The target was a Rieske domain-containing protein from Bacillales: MQEVVCQKDDLQPGEMMESTFGRHSIVVCRSSNGEYYAFMNRCIHQGAPLSKGKLCGAPEPTDNVGEYNFVKEGDILRCPWHGREFDITNKGCMLANEKLKLKDFKVMVEEDNVIVYK

The starting antibody Fv, numbered sequentially along each chain, was: VH: QVQLVQSGAEVKKPGASVKVSCKASGYTFTLLSIHWVRQAPGQRLEWMGWIDNLFGDTKYSQKFQGRVTITRDTSASTAYMELSSLRSEDTAVYYCAGIRLEDDELLRMEYWGQGTLVTVSS VL: DIQMTQSPSTLSASVGDRVTITCRASQSIYSNLAWYQQKPGKAPKLLIYDAIDLQSGVPSRFSGSGSGTEFTLTISSLQPDDFATYYCQQNGYTPWTFGQGTKVEIK

Here is the predicted structure of the unmutated complex.
Amino acid sequence: MQEVVCQKDDLQPGEMMESTFGRHSIVVCRSSNGEYYAFMNRCIHQGAPLSKGKLCGAPEPTDNVGEYNFVKEGDILRCPWHGREFDITNKGCMLANEKLKLKDFKVMVEEDNVIVYK
Amino acid sequence: QVQLVQSGAEVKKPGASVKVSCKASGYTFTLLSIHWVRQAPGQRLEWMGWIDNLFGDTKYSQKFQGRVTITRDTSASTAYMELSSLRSEDTAVYYCAGIRLEDDELLRMEYWGQGTLVTVSS
Amino acid sequence: DIQMTQSPSTLSASVGDRVTITCRASQSIYSNLAWYQQKPGKAPKLLIYDAIDLQSGVPSRFSGSGSGTEFTLTISSLQPDDFATYYCQQNGYTPWTFGQGTKVEIK
């Protein structure tokens, strides 16, 4: 099963949008390097609509007390309710516990179409 | 496999509080979320709220916000639901139900406790 | 809150009958719907999740269909063990809400 879920230019890098795939609400994300990802639009934690969250970076500590660098900017999906974070470039795995992951879908781009596969 | 065992029936007077326990076994407790659902006699099921046992995060139905508190004790593998300012309308069977967090994408209430009857009468 | 309306409220049927119960949501819930069976004095038992998926250990005579706002639970050939009350439940939006129930009785 496959379905066009959006056009390439519906998203800029670091953006996401709600869409549909069959009977499901999905979130379509465009990573910092321009690649497309799709997940079920429900946080596995408590079912929050992920499309109402934000794409952000992950903190990386520095040698300076109280200072953090952010890495993977635009590649971390932050859930809107409790701020749980998932790496969209790594199959939606949770940063805090890699045993937990979002339901992901295969995505391909053909011409101007972003296509999700079952 | 997963079992949820609840505390016994309670009789309360209006204005009191009740705290129902739900002890889990047969699965890693911190990888469950525990939901609380009640059913008044002859009525439909009514969702009250939940807790995820890993982080302790809660979400309550607005109807019960301010009266319900859901907690857990990970060392005892037990979740609790406390309902305060009880009224006769709170007479119901209170269920806990479990969702495995490792299950793909779906929030299914797969495992249920046996229910705890709470009777509120003067 | 999303209202869930079941029909019929009561259904009389014989063993072997095809039974159909419907559930309507007041707004789209996509496929975020579950069906439960409940017998007197017992906790609900999950039958169907994600609108169409059969829970492990549930007999294949149970099936779910629908999406959006209209959903159906079907029992293809009613068995004596199937006389119970059935509830639909949406889990797409908090608070999660249940239908009023459909009691399936012996004709």

All structures and binding outcomes here were predicted from computed models of the interface, and none was measured.

## Design 1: CDR-L1 and CDR-L3

Light-chain Y30Q, N91E and T94L together underperformed the starting design in silico. Leucine rested against target W81, and glutamate kept a backbone hydrogen bond with target R42, but the tyrosine's packing against target S25 disappeared. That loss, with nearby hydrogen bonds to target H24 and Q46, may have outweighed the gain. The start remained the working design.

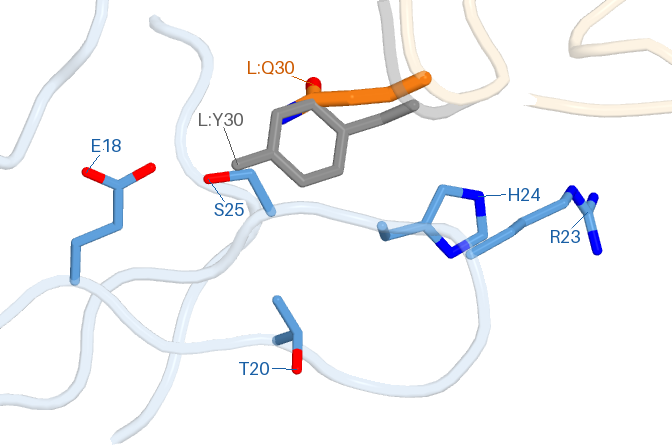
Light-chain Y30Q is shown near target R23, H24 and S25, with the old side chain gray, the new one orange and target residues blue. Dashes in these pictures mark polar contacts in a single prediction; a bond that most other predictions lack is treated as absent in the text.

## Design 2: CDR-H3

Heavy-chain D103Q outperformed the working design in silico and was kept. The replacement removed a negative charge, but neither side chain touched the target consistently. Heavy-chain T58 gained a backbone hydrogen bond with target H82, so the benefit may have been indirect.

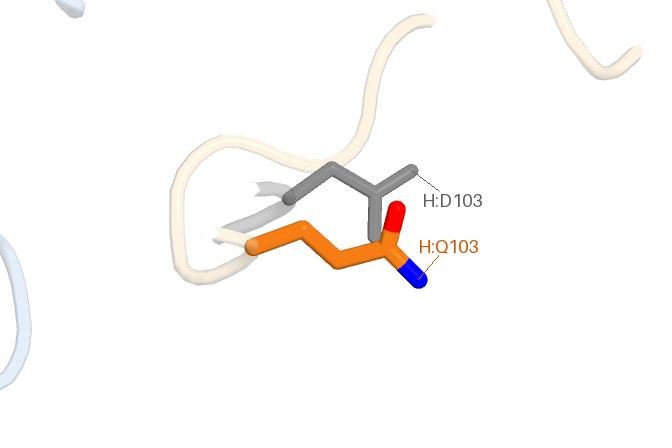
Heavy-chain D103Q is shown with no target residue close enough to draw.

## Design 3: CDR-H2, CDR-L1 and CDR-L3

Combining heavy-chain W50L with light-chain S31G and G92Q outperformed the working design in silico, and all three carried forward. Leucine still packed against target Q46, without tryptophan's hydrogen bond. Glycine kept the backbone bond to target R23 but gave up serine's bond to H24, and glutamine only grazed target R42. These changes, mostly losses, did not explain the improvement.

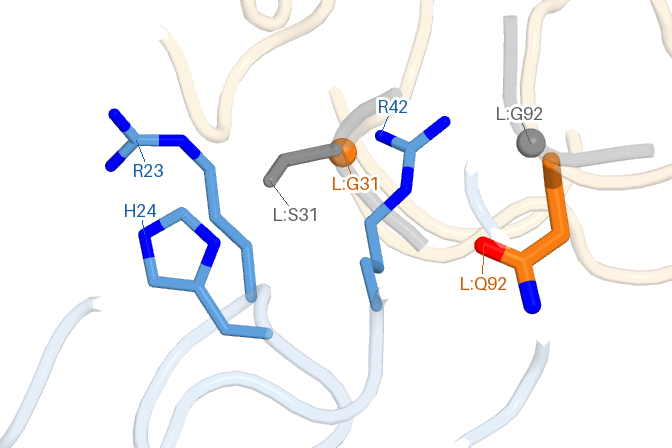
Light-chain S31G and G92Q are shown with target R23, H24 and R42.

## Design 4: CDR-H2 and CDR-L2

Heavy-chain D57I with light-chain D50T underperformed in silico and was discarded. Each aspartate had formed a salt bridge, the heavy-chain one with target R84 and the light-chain one with target R23. Neutral side chains could not pair with these positive charges, a likely cost, though neither replacement was tested alone.

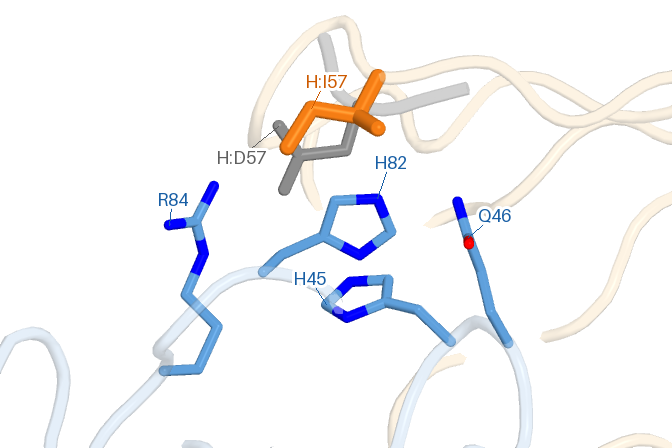
Heavy-chain D57I is shown with target H45, Q46, H82 and R84.

## Design 5: CDR-H2 and CDR-H3

With heavy-chain K59N and E102D, the antibody outperformed the working design in silico and took its place. Lysine had lain against target W81, whereas asparagine only brushed W81 and Q46. Either acid at position 102 made marginal contact with target K99 and L100. The contacts offered no clear reason for the gain.

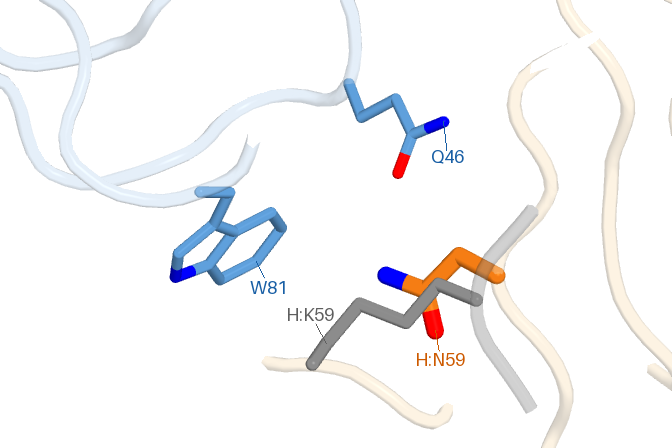
Heavy-chain K59N is shown beside target Q46 and W81.

## Design 6: CDR-H2

The heavy-chain pair F55H and D57N underperformed in silico and was dropped. Phenylalanine had covered target H45, R84, M94 and A96, while the more polar histidine engaged only R84. Asparagine stayed against target H82 but lost aspartate's salt bridge to R84 and hydrogen bonds to H45 and Q46. Either replacement could have been responsible.

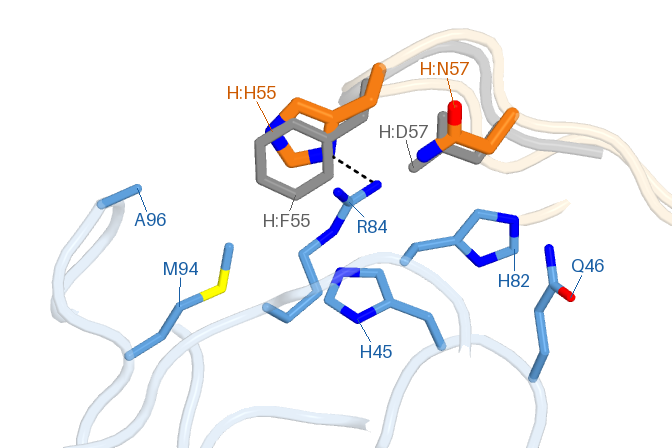
Heavy-chain D57N and F55H are shown with target H45, Q46, H82, R84 and M94.

## Design 7: CDR-H2

On its own, heavy-chain F55N underperformed the working design in silico. Asparagine traded the ring's broad packing for a hydrogen bond to target R84, and neighboring heavy-chain D57 lost its hold on target H45 and Q46. This suggested that the ring both covered the surface and helped position the loop.

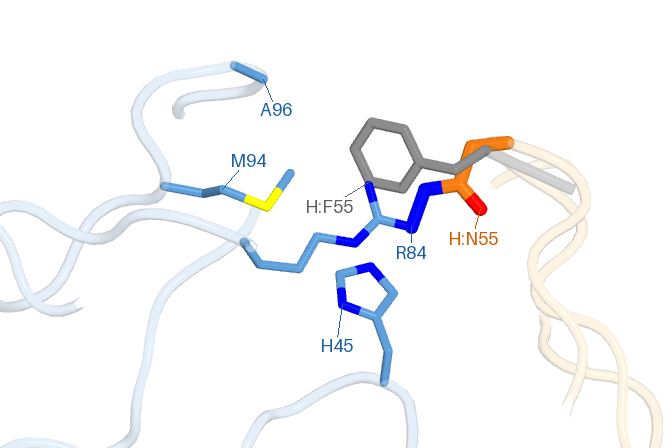
Heavy-chain F55N is shown with target H45, R84, M94 and A96.

## Design 8: CDR-H2

Heavy-chain F55I, paired with the reversion N59K, underperformed in silico, and neither was kept. Lysine regained target W81, but isoleucine packed only against target R84, and heavy-chain D57 again let go of target H45 and Q46. Hydrophobicity alone seemed a poor substitute for phenylalanine's flat ring, although the reversion clouded that inference.

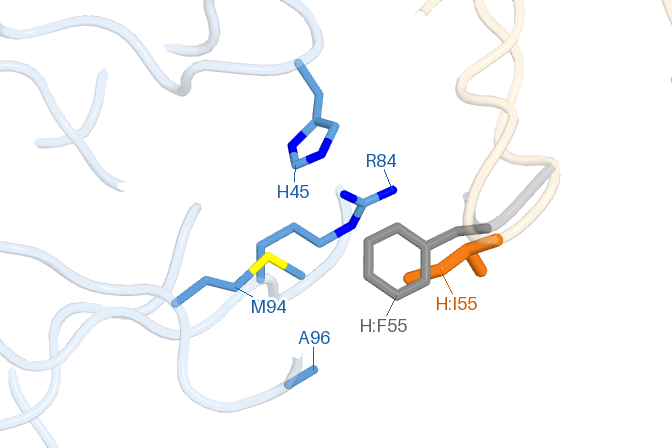
Heavy-chain F55I is shown with target H45, R84, M94 and A96.

## Design 9: CDR-H3

The single replacement heavy-chain L101A underperformed in silico, so leucine stayed. It had only skimmed target I44, H45 and L100. Alanine no longer reached H45, and heavy-chain D57 also lost contact with that histidine. A lightly touching side chain may therefore have supported another loop's interactions.

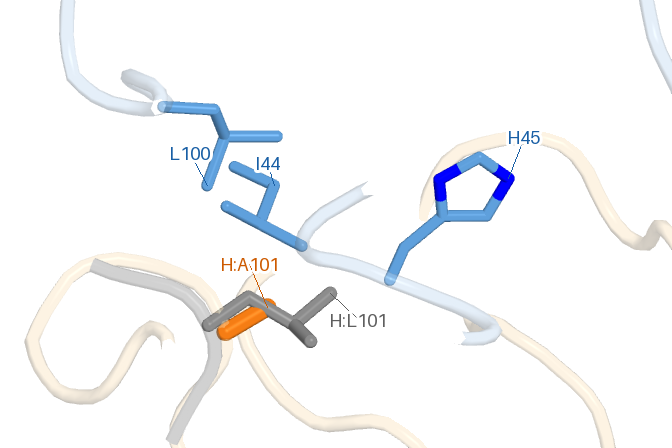
Heavy-chain L101A is shown near target I44, H45 and L100.

## Design 10: CDR-H2 and CDR-H3

Heavy-chain D52T and L107F outperformed the working design in silico, and both were adopted. Threonine preserved aspartate's hydrogen bond and packing with target H45. Where leucine had met only target R42, phenylalanine extended across I44, Q46 and G47 as well. This wider coverage plausibly helped, though the pair shared the credit. The gain came despite light-chain D50 losing its salt bridge to target R23.

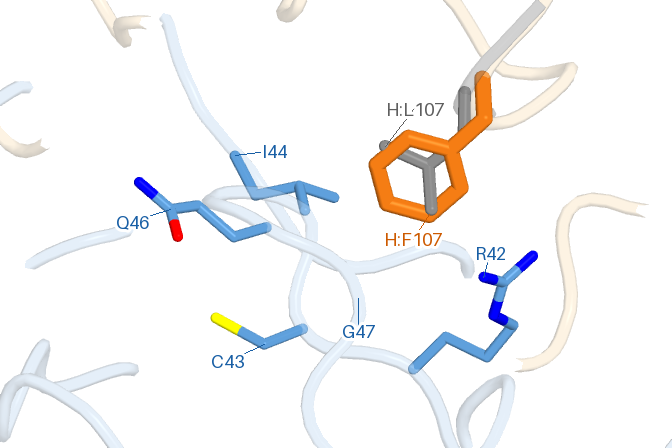
Heavy-chain L107F is shown with target R42, I44, Q46 and G47.

## Design 11: CDR-H3 and CDR-L2

A design carrying heavy-chain L101Y and F107L plus light-chain D53T underperformed in silico and was set aside. Tyrosine settled against target H45, but leucine's reach shrank back to target R42, and threonine gave up a salt bridge to target R23. The new packing apparently could not offset the losses.

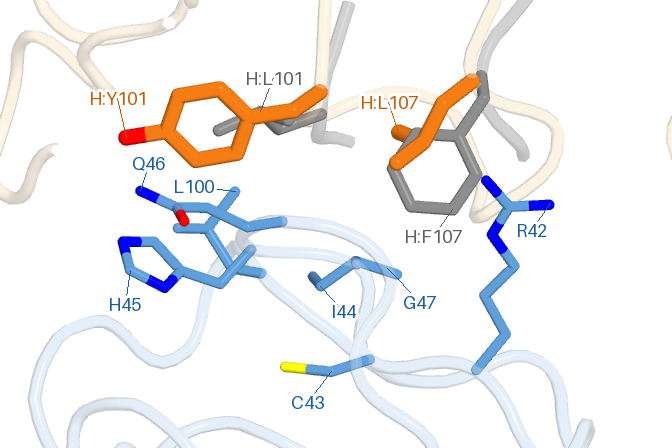
Heavy-chain F107L and L101Y are shown with target R42, I44, H45, Q46 and G47.

## Design 12: CDR-H2 and CDR-L1

Together, heavy-chain T52Y and L54S and light-chain Y30F underperformed the working design in silico. Phenylalanine preserved contact with target S25, while serine largely withdrew from target N97. The new tyrosine bonded to the backbone of target I44 and Q46, but heavy-chain D57 lost contacts with target H45, Q46 and H82. The bulky ring may have crowded its neighbor.

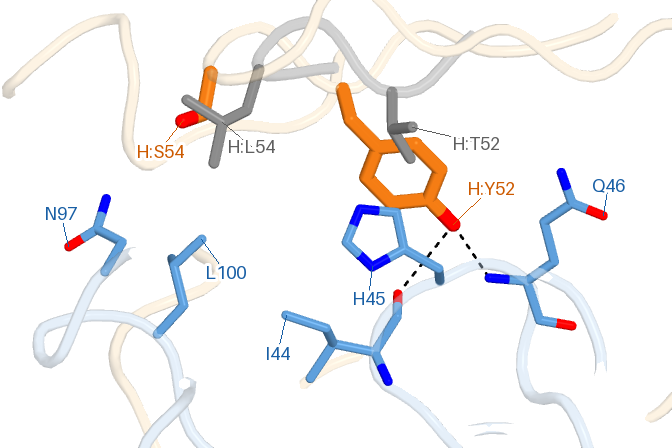
Heavy-chain T52Y and L54S are shown with target I44, H45, Q46 and N97.

## Design 13: CDR-H3

Heavy-chain F107N underperformed in silico and was not retained. The small polar amide scarcely reached target R42 and lost the ring's packing against I44, Q46 and G47. Heavy-chain L106 also came away from target M40. As a lone replacement, it gave more direct evidence that coverage of this patch mattered.

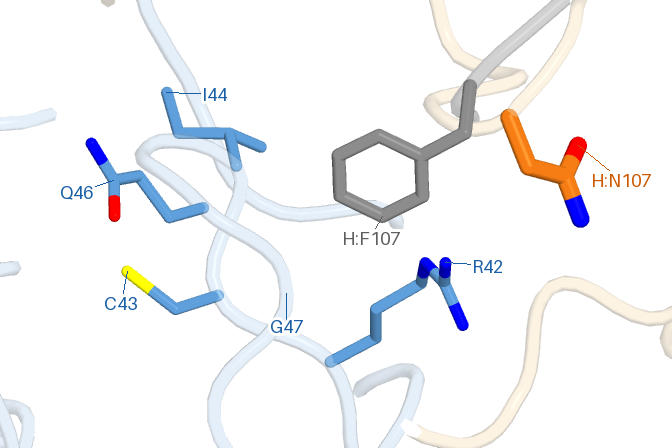
Heavy-chain F107N is shown with target R42, I44, Q46 and G47.

## Design 14: CDR-H3 and CDR-L2

Pairing heavy-chain F107Y with light-chain I52P underperformed the working design in silico. Tyrosine kept the ring's packing and added hydrogen bonds to the backbone of target C43, I44 and G47, while proline still touched target R23. Heavy-chain N59 lost a hydrogen bond it had by then formed with target Q46. The contacts explained little, but burying a hydroxyl or constraining the loop with proline may have carried a cost.

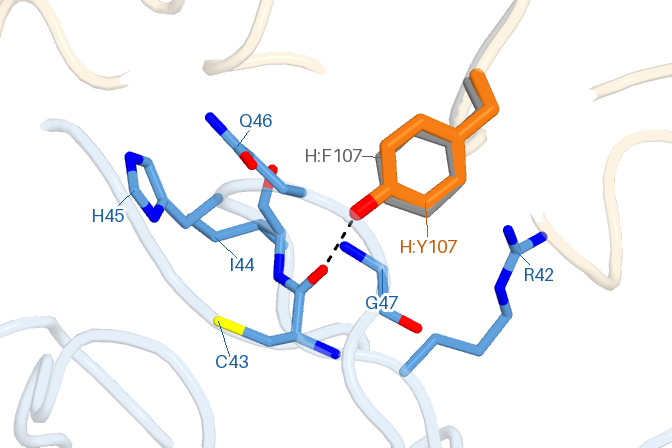
Heavy-chain F107Y is shown with target R42, C43, I44, Q46 and G47.

## Design 15: CDR-H3 and CDR-L3

Heavy-chain D104G and L106I with light-chain Q92N roughly matched the working design in silico and were not adopted. Glycine and asparagine, like their predecessors, only brushed target K103 and R42, respectively. Isoleucine kept target M40 but lost I44, while light-chain Y93 picked up target W81. These small shifts may have balanced out.

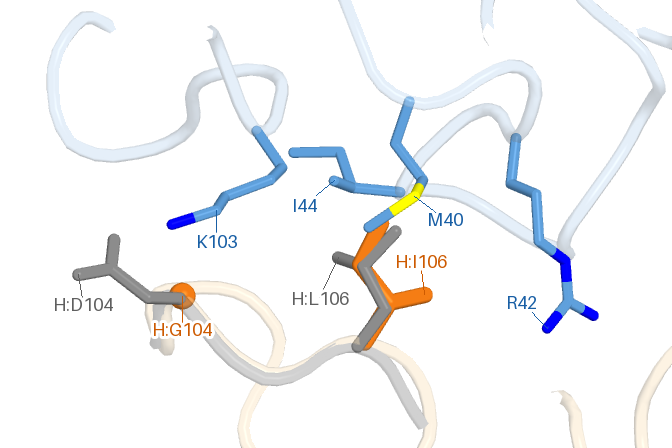
Heavy-chain L106I and D104G are shown with target M40, R42, I44 and K103.

## Design 16: CDR-H3

With heavy-chain F107E, the antibody underperformed in silico, leaving the working design unchanged. Glutamate formed a salt bridge with target R42 but surrendered the ring's packing. Nearby, heavy-chain D104 paired with target K101 while approaching the like charge of the target's own D104. The new charge pairs apparently could not replace the lost coverage.

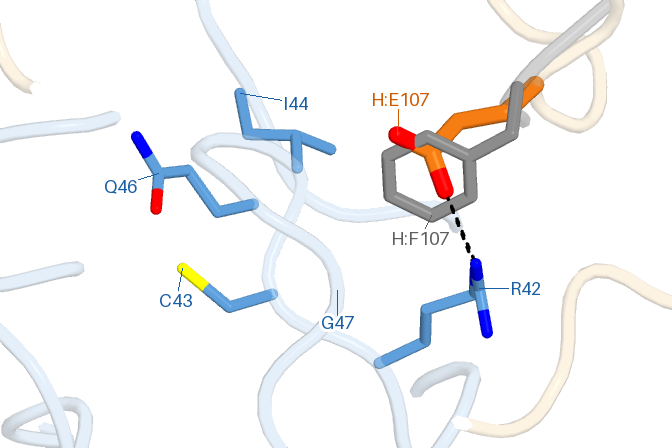
Heavy-chain F107E is shown with target R42, I44, Q46 and G47.

## What the predictions favor

Design 10 was the best overall, outperforming the start by a wide margin in silico, with a confidently predicted interface. It carried heavy-chain W50L, D52T, K59N, E102D, D103Q and L107F, plus light-chain S31G and G92Q.

Its sequence was: VH: QVQLVQSGAEVKKPGASVKVSCKASGYTFTLLSIHWVRQAPGQRLEWMGLITNLFGDTNYSQKFQGRVTITRDTSASTAYMELSSLRSEDTAVYYCAGIRLDQDELFRMEYWGQGTLVTVSS VL: DIQMTQSPSTLSASVGDRVTITCRASQSIYGNLAWYQQKPGKAPKLLIYDAIDLQSGVPSRFSGSGSGTEFTLTISSLQPDDFATYYCQQNQYTPWTFGQGTKVEIK

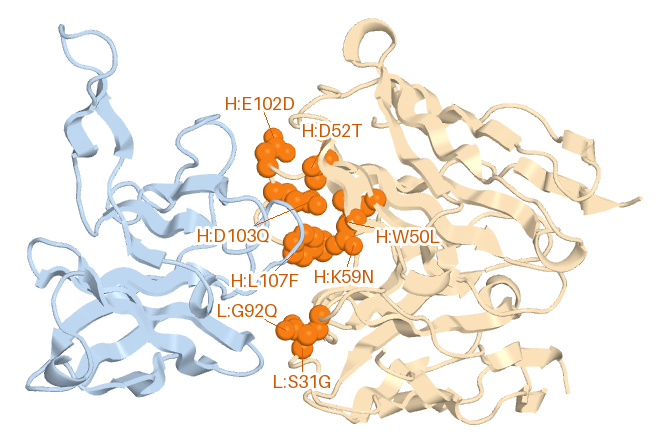
The final complex is shown with the target pale blue, the binder pale orange and side chains that differ from the start as orange spheres.

The predictions favor two heavy-chain phenylalanines: F55 against target H45, R84 and M94, and F107 across target R42, I44, Q46 and G47. Around target H45, they favor an acidic heavy-chain D57 that also pairs with target R84, a compact hydrogen-bonding residue at heavy-chain 52, and leucine over alanine at heavy-chain 101. Less certainly, since these changed only in combinations, they favor light-chain aspartates at 50 and 53 near target R23 and an aromatic ring at light-chain 30 against target S25.

They disfavor exchanging either phenylalanine for a smaller or more polar side chain, even one that adds a hydrogen bond or salt bridge, and they generally disfavor replacements that pull heavy-chain D57 away from its partners.